The target was barrier-to-autointegration factor from the tubeworm *Ridgeia piscesae*, a member of a family of small DNA-binding proteins found in animal cells. The chain may be one domain of the full protein.

Target sequence: MTSPPKEKAPVETNETSPSVIKFMEFVKEPMDGKPVDTLPGINRVLGSRLRRQGYGRATSLLGKFMVMDKDRYSFVRWLAEQTGASSQQALECFKCLDAWSSAFM

The site combined an N-terminal loop, Glu7 to Glu15, with two helical stretches, Ser19 to Lys28 and Gln88 to Phe104. Phe23, Met24, Val27 and Ala99 gave it a greasy centre. Around them lay acidic residues (Glu12, Glu15, Glu92, Asp98) and the basic Lys28 and Lys95. No binding was measured for this account: every structure and every effect described here is a computed prediction.

The binder was a nanobody, numbered sequentially along the chain shown.

Starting nanobody: QVQLQESGGGLVQAGGSLRVSCAASGRTRGILNVAWFRQAPGKEREFLAAMLWSYAVTYGDSVRGRFTISRDYAKNSVDLQLDGLRPEDTAVYYCAARRAPSLSRTEEDYDYWGQGTQVTVSS

Modelled complex:
């Protein structure tokens, strides 16, 4: 059981931005066999790096997120170290997994 | 199913600040989108801000830059910080929620509503 962190307000985004659309498309339905690069923050380059490390499906990142007890810092740091993701890319991915788990788990 | 409860309203002088909070209870799984609206007497309900989980926010034009929406995980609430208040901000402030995972500024898209909290700004 992890204490939820106090979260800073996100920067205002246009609801038609590609990032927000990607988020909405991901969280509207069960994860199934979605490729890892369907997650916000994970582009083709980061997805390729993750696949080479055995994390080819979004469920593989969900597994990591869950093993880390949904801890934001641990997940964001791990993803950045594994792939070179920027802090913003890693945080977008984390927020999407957090939202998806809230909706479906 | 879902109960929303606003709190934090009250009387404040112009230029002051308040923080209103929205707590959800009941069957809250799948509620990703929470919004704040307000309604002054004799006026239509006005969109203020919406938050899609912790990922995205949007604001109504009249309050952008003065109001800030945020999620407080410790309180399990979605809060609206009201800064630079003016007498024109006097209204009942409503929290609303929907299960659909998209931002919406349209009050008809929201399924669950609180009873509102009064904010009164004196000159």
């Amino acid at each position: 059981m992890t204490s939820p962190p106090k979260e800073k307000a996100p920067v205002e985004t246009n609801e038609t931005s590609p990032s927000v659309i990607k988020f909405m498309e991901f969280v509207k339905e069960p994860m199934d066999g979605k490729p890892v690069d369907t997650l916000p923050g994970i582009n083709r380059v980061l997805g390729s790096r993750l696949r080479r490390q055995g994390y080819g499906r979004a469920t593989s990142l969900l597994g990591k997120f869950m093993v880390m007890d949904k801890d934001r810092y641990s997940f964001v740091r791990w993803l950045a170290e594994q792939t070179g993701a920027s802090s913003q890319q890693a945080l977008e991915c984390f927020k999407c997994l957090d939202a998806w788990s809230s909706a479906f788990m | 199913q879902v109960q929303l409860q606003e709190s934090g309203g009250g009387l404040v002088q112009a230029g002051g600040s308040l923080r209103v909070s929205c707590a959800a209870s009941g069957r809250t799984r799948g509620i990703l989108n929470v919004a704040w609206f307000r309604q002054a007497p004799g006026k239509e309900r006005e969109f203020l801000a919406a938050m899609l989980w912790s990922y995205a926010v949007t604001y109504g034009d009249s309050v952008r830059g003065r109001f800030t929406i945020s999620r407080d995980y410790a309180k399990n609430s979605v809060d609206l910080q009201l800064d630079g208040l003016r007498p024109e901000d006097t209204a009942v402030y409503y929290c609303a929620a929907r299960r659909a995972p998209s931002l919406s500024r349209t009050e008809e898209d929201y399924d669950y509503w609180g009873q509102g909290t009064q904010v009164t700004v004196s000159s």

In its modelled complex, CDR2 did most of the work. Trp53 reached Asp98, Ala99 and Ser102, Tyr55 lay among Ser19, Phe23 and Lys95, and Val57 paired backbone to backbone with Thr13. CDR1 added Arg29 and Leu32, while CDR3 placed Pro101 against Val27 and Lys28. This nanobody was the first parent.

The first design carried Trp53Leu, in CDR2. The mutation was predicted to be deleterious, and the parent stayed in place. Trp53 had hydrogen-bonded to the target's Asp98 and covered Ala99 and Ser102; Leu53 kept only Ala99. Leucine is smaller and has no polar side-chain group, which probably explains the loss.

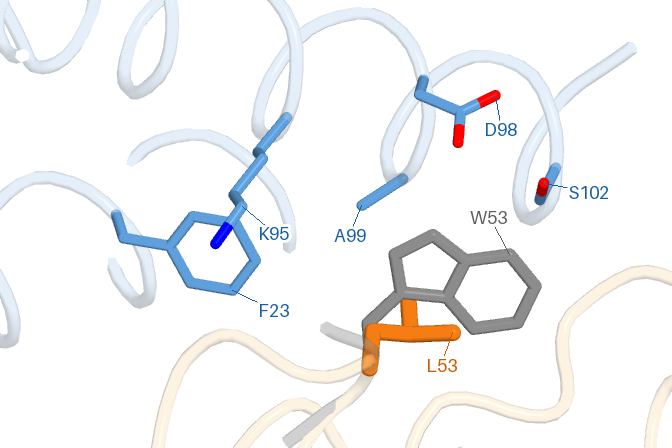
Close-up of Trp53Leu near target residues Phe23, Lys95, Asp98, Ala99 and Ser102, with the old side chain gray, the new one orange and the target blue. Only one of the repeated predictions is pictured each time, with dashes for its possible hydrogen bonds; the discussion ignores those that don't recur across predictions.

Next came Ser54Asp, one position along in CDR2. This design was far superior by the score and became the new parent. Ser54 had offered Lys95 only a backbone hydrogen bond. Asp54 kept that bond, lay against Lys95 and formed a salt bridge with the target's Arg72, though it also came near the like-charged Asp98. A negative charge beside two basic residues is the likely source of the predicted gain.

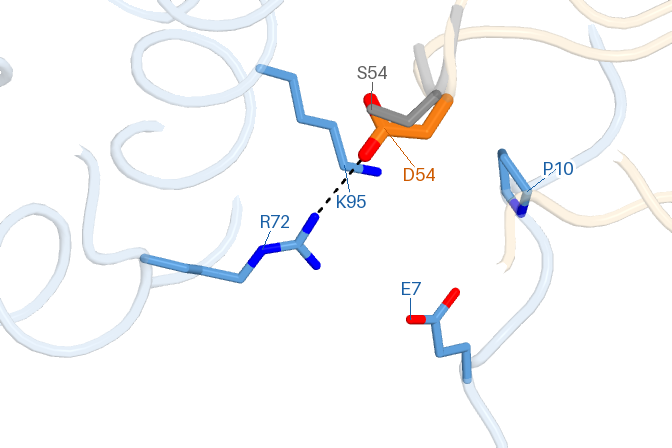
Close-up of Ser54Asp with target residues Glu7, Pro10, Arg72 and Lys95.

Tyr55Phe/Asp111Ala paired a CDR2 mutation with one in CDR3. Together they were predicted to be neutral, so the parent was retained. Phe55 gave up the side-chain hydrogen bond to Ser19 but still touched Ser19, Val20, Phe23, Pro40, Glu92 and Lys95. Residue 111 had no lasting contact with the target before or after. The preserved aromatic ring may have offset the missing hydroxyl.

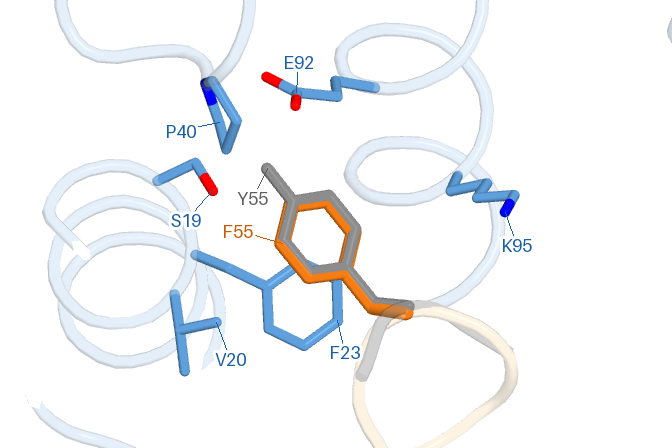
Close-up of Tyr55Phe with target residues Ser19, Val20, Phe23, Pro40, Glu92 and Lys95.

Trp53Arg/Tyr55Val changed two CDR2 residues at once. The pair made a poorer predicted binder, and the parent was unchanged. Arg53 gained a salt bridge with Asp98 and a hydrogen bond to Ser102, yet Val55 held on only to Phe23 and Lys95, losing its contacts with Ser19, Val20, Pro40 and Glu92. The smaller, non-aromatic valine may have cost more than the new charge pair returned, but the two effects were not separated.

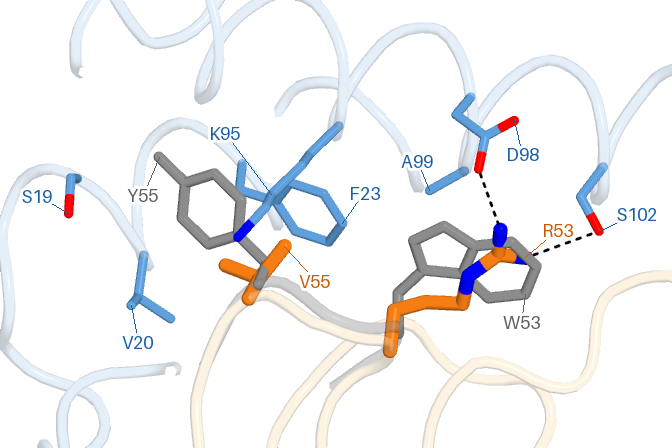
Close-up of Trp53Arg/Tyr55Val with target residues Ser19, Val20, Phe23, Lys95, Asp98, Ala99 and Ser102.

Tyr59Phe/Pro101Phe altered the end of CDR2 and the start of CDR3. The combination was predicted to be harmful and was not carried forward. Phe59 kept Tyr59's contacts with Glu12, and Phe101 reached further than proline had, touching Val27, Lys28, Ala103 and Phe104. Elsewhere, Leu32 let go of Val27 and Tyr55 lost its hydrogen bond to Ser19. The bulkier Phe101 may have disturbed its surroundings, although the contacts alone do not settle the matter.

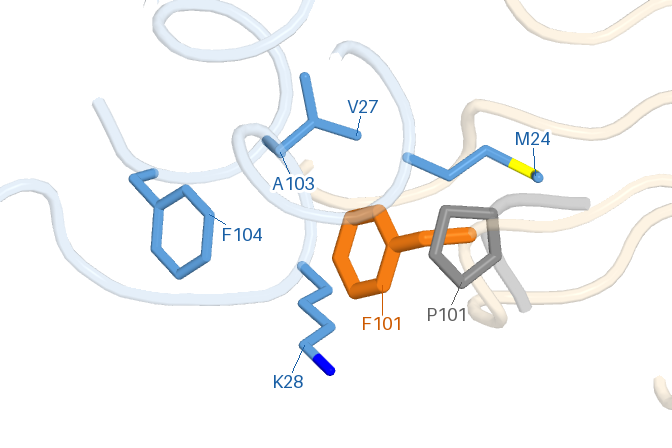
Close-up of Pro101Phe, from the design Tyr59Phe/Pro101Phe, with target residues Met24, Val27, Lys28, Ala103 and Phe104.

Trp53Tyr returned to position 53. It was predicted to be beneficial, and the design, now carrying Tyr53 and Asp54, became the parent. Tyr53 repeated tryptophan's contacts: a hydrogen bond to Asp98 and a surface shared with Asp98, Ala99 and Ser102. Around it, Arg29 gained a hydrogen bond to the backbone of Met105, and Val57 a backbone pairing with Val11. Tyrosine is aromatic and polar like tryptophan but smaller, so it may simply have fitted more easily; its own contacts do not explain the gain.

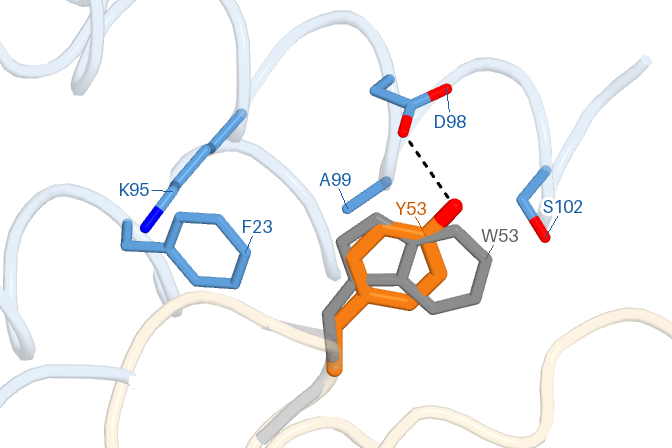
Close-up of Trp53Tyr with target residues Phe23, Lys95, Asp98, Ala99 and Ser102.

Asp54Gly/Tyr55Phe then altered two neighbours in CDR2. By the score this design was far inferior, and the parent stood. Gly54 kept the backbone hydrogen bond to Lys95 but had no side chain to lie against it. Phe55 lost the hydrogen bond to Ser19 while keeping the surrounding surface. Removing the negative charge beside Lys95 is the more likely cause, since Tyr55Phe had been tolerated alongside Asp111Ala, though in an earlier parent.

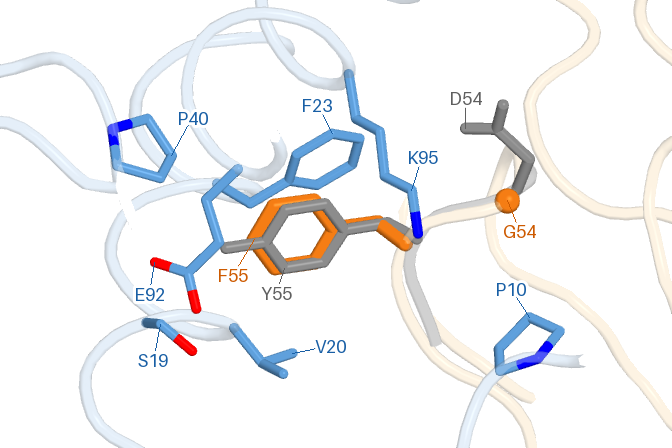
Close-up of Asp54Gly/Tyr55Phe with target residues Pro10, Ser19, Val20, Phe23, Pro40, Glu92 and Lys95.

Arg29Met/Leu103Ile joined a CDR1 mutation to one in CDR3. A large predicted loss followed, leaving the parent as it was. Arg29 had touched Ala103 and hydrogen-bonded to the backbone of Met105; Met29 made no lasting contact. Residue 103 merely shifted from Asn14 to Glu15. Leu32 also left Val27 and Ala103, and Tyr53 lost its hydrogen bond to Asp98. Methionine cannot replace arginine's polar, charged group, but the share owed to each mutation remained open.

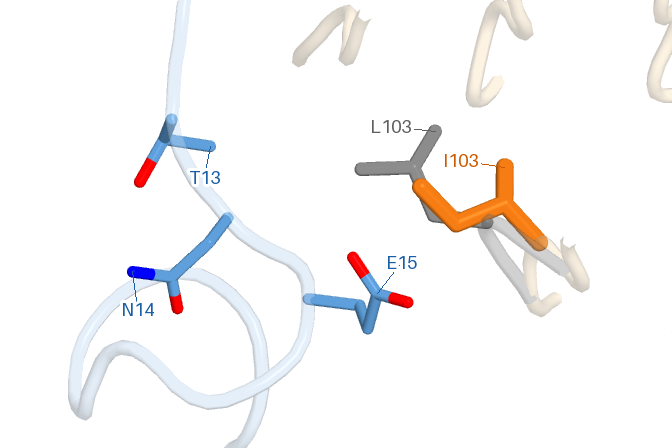
Close-up of Leu103Ile, from the design Arg29Met/Leu103Ile, with target residues Thr13, Asn14 and Glu15.

Leu52His put a polar ring in the middle of CDR2. The mutation was predicted to be strongly deleterious, and the parent was kept. His52 touched the same two residues as Leu52 had, Phe23 and Met24, and Asp54 even formed a salt bridge with Lys95. The trouble was probably polarity: histidine is a poorer match than leucine for such greasy neighbours.

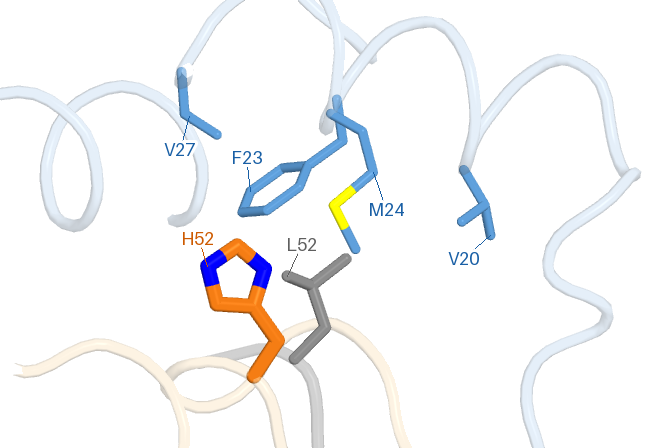
Close-up of Leu52His with target residues Val20, Phe23, Met24 and Val27.

Asp54Thr exchanged the acid at position 54 for a neutral side chain. It was much the poorer predicted binder of the two, so the parent held. Thr54 kept the backbone hydrogen bond to Lys95, but its side chain no longer lay against that lysine. Moving away from the like-charged Asp98 brought no visible benefit. Threonine is polar but uncharged, and the missing attraction to Lys95 is the likeliest reason.

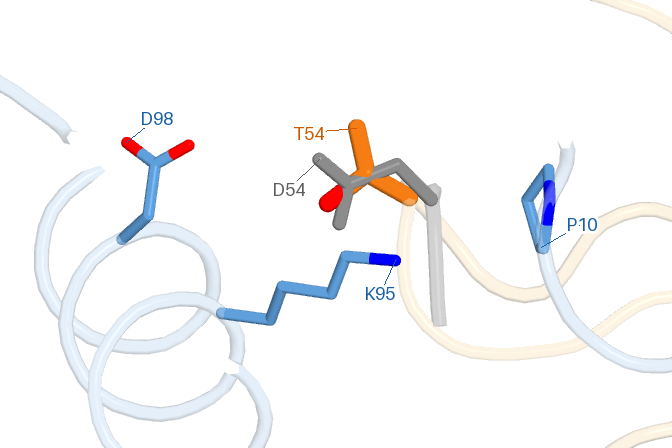
Close-up of Asp54Thr with target residues Pro10, Lys95 and Asp98.

Val57Pro changed a residue near the end of CDR2. The predicted loss was large, and the parent remained. Val57 had covered Pro10 and Glu12 and paired through its backbone with Val11 and Thr13. For the proline version the modelling gave no placement that could be trusted, so no new contacts can be described. Proline lacks a backbone N–H and is conformationally restricted, which may have broken that pairing.

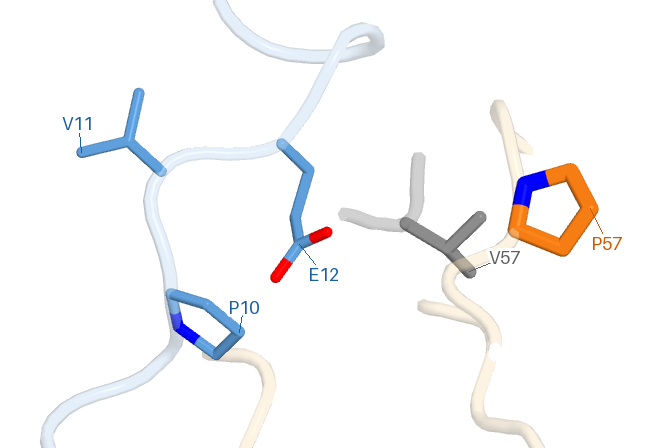
Close-up of Val57Pro with target residues Pro10, Val11 and Glu12.

Pro101Ala trimmed a CDR3 side chain. The result was predicted to be far worse, and the parent was not replaced. Pro101 had rested on Met24, Val27 and Lys28; Ala101 only grazed the first two and missed Lys28. Alanine is probably too small to fill the space.

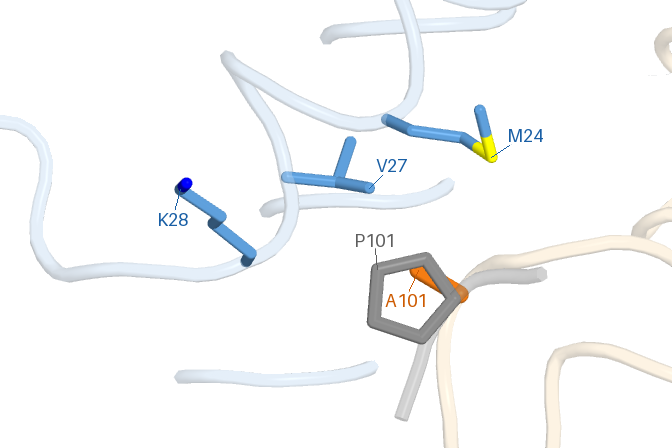
Close-up of Pro101Ala with target residues Met24, Val27 and Lys28.

Arg29Tyr tested CDR1 on its own. This mutation was predicted to be harmful, and the parent was retained. Tyr29 had no lasting contact with the target, so both the touch on Ala103 and the hydrogen bond to Met105's backbone disappeared. Leu32 again left Val27 and Ala103, and Tyr53 again lost its hydrogen bond to Asp98. Tyrosine lacks arginine's charge and long, flexible chain, which may be why it did not hold this edge.

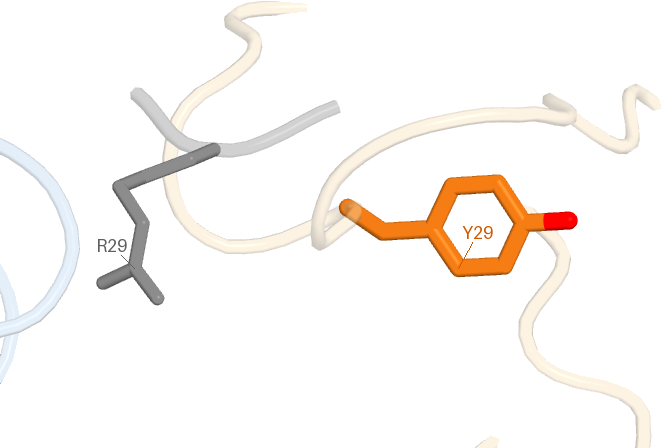
Close-up of Arg29Tyr with the old binder laid onto the new pose, where no target residue lies close enough to be drawn.

Tyr55Ile tested position 55 alone. The design was far inferior by the score and was set aside in favour of the parent. Ile55 still met Val20, Phe23 and Lys95 but lost Pro40, Glu92 and the hydrogen bond to Ser19. Since phenylalanine had been tolerated in one earlier pairing, the missing aromatic ring probably mattered more than the missing hydroxyl.

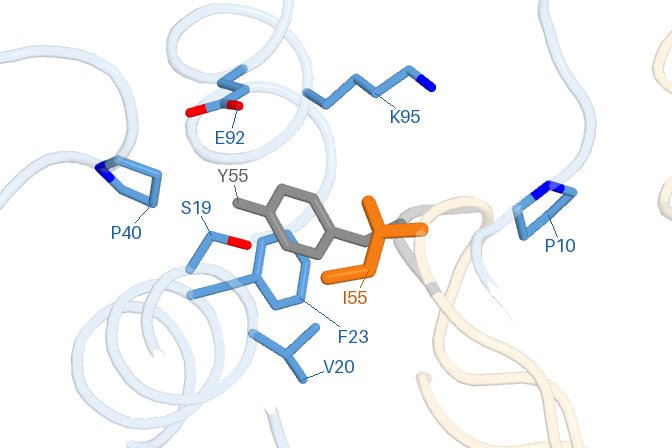
Close-up of Tyr55Ile with target residues Pro10, Ser19, Val20, Phe23, Pro40, Glu92 and Lys95.

Tyr59His/Ser102Tyr combined mutations in CDR2 and CDR3. A large loss was predicted for the pair, and the parent was again unchanged. His59 gained hydrogen bonds to Glu12 through both backbone and side chain, and Tyr102 settled on Met24, which Ser102 had only brushed. Pro101, however, lost Met24, and Leu32 lost Ala103. Tyrosine's bulk may have displaced Pro101, but the contacts do not account for so large a drop.

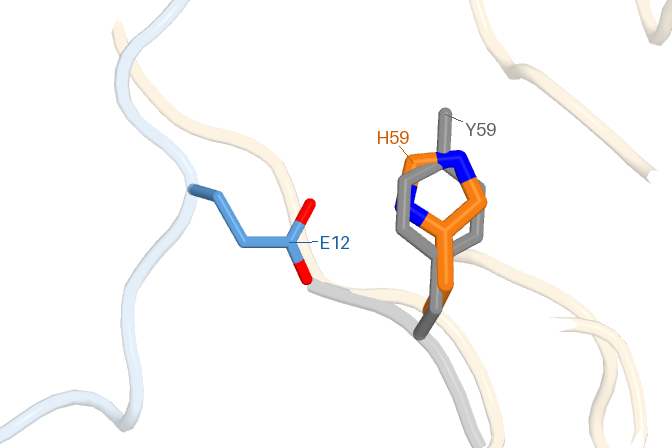
Close-up of Tyr59His, from the design Tyr59His/Ser102Tyr, with target residue Glu12.

Tyr55Phe/Ala56Phe placed two phenylalanines side by side in CDR2. The pair was predicted to be helpful, and the design became the new parent. Phe55 lost the hydrogen bond to Ser19 but touched Val11, Phe23, Leu91, Glu92 and Lys95, and paired with Val11 through its backbone. Ala56 had made only slight contact; Phe56 covered Val11, Thr13, Ser19, Val20 and Phe23. Asp54 exchanged its backbone hydrogen bond for a salt bridge with Lys95. The added aromatic surface is the likely reason, though the two mutations were not tested apart here.

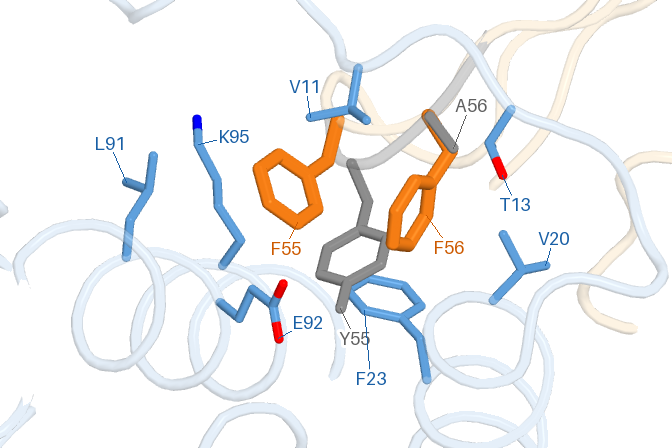
Close-up of Tyr55Phe/Ala56Phe with target residues Val11, Thr13, Val20, Phe23, Leu91, Glu92 and Lys95.

That design, carrying Trp53Tyr, Ser54Asp, Tyr55Phe and Ala56Phe, was the overall best, and was predicted to be far better than the starting nanobody.

Best design: QVQLQESGGGLVQAGGSLRVSCAASGRTRGILNVAWFRQAPGKEREFLAAMLYDFFVTYGDSVRGRFTISRDYAKNSVDLQLDGLRPEDTAVYYCAARRAPSLSRTEEDYDYWGQGTQVTVSS

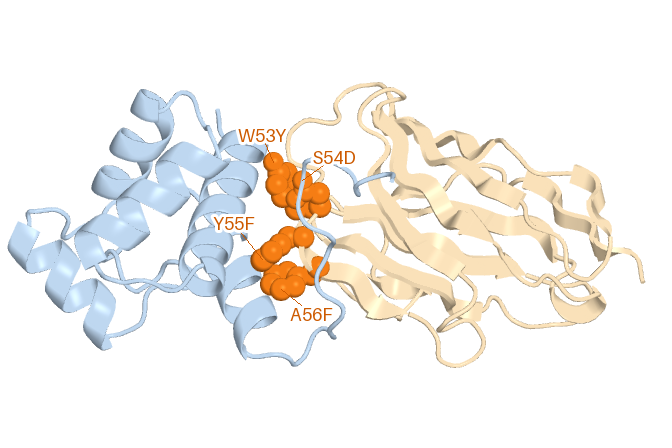
The whole complex, with the target pale blue, the binder pale orange and the side chains that differ from the start shown as orange spheres.

For this target, the predictions favor a binder that concentrates on CDR2. Position 54 wants an acid facing Lys95; serine, threonine and, in a paired design, glycine all scored far below aspartate. Position 53 favors an aromatic side chain that can hydrogen-bond to Asp98, with tyrosine ahead of tryptophan and leucine poorer. Position 55 favors an aromatic ring over isoleucine, and probably over valine. Phenylalanine at 56 appears to add useful cover over Val20 and Phe23, though it was tried only together with Phe55.

Around this core, position 52 should stay greasy against Phe23 and Met24, and proline should be avoided at 57, where the backbone pairs with the target's loop. Proline suits 101: alanine was much poorer, and phenylalanine did poorly in a pair. Arginine is favored at 29, by the chain's end at Met105. The evidence at 59, 102 and 103 is weaker, because those mutations were tried only in combination.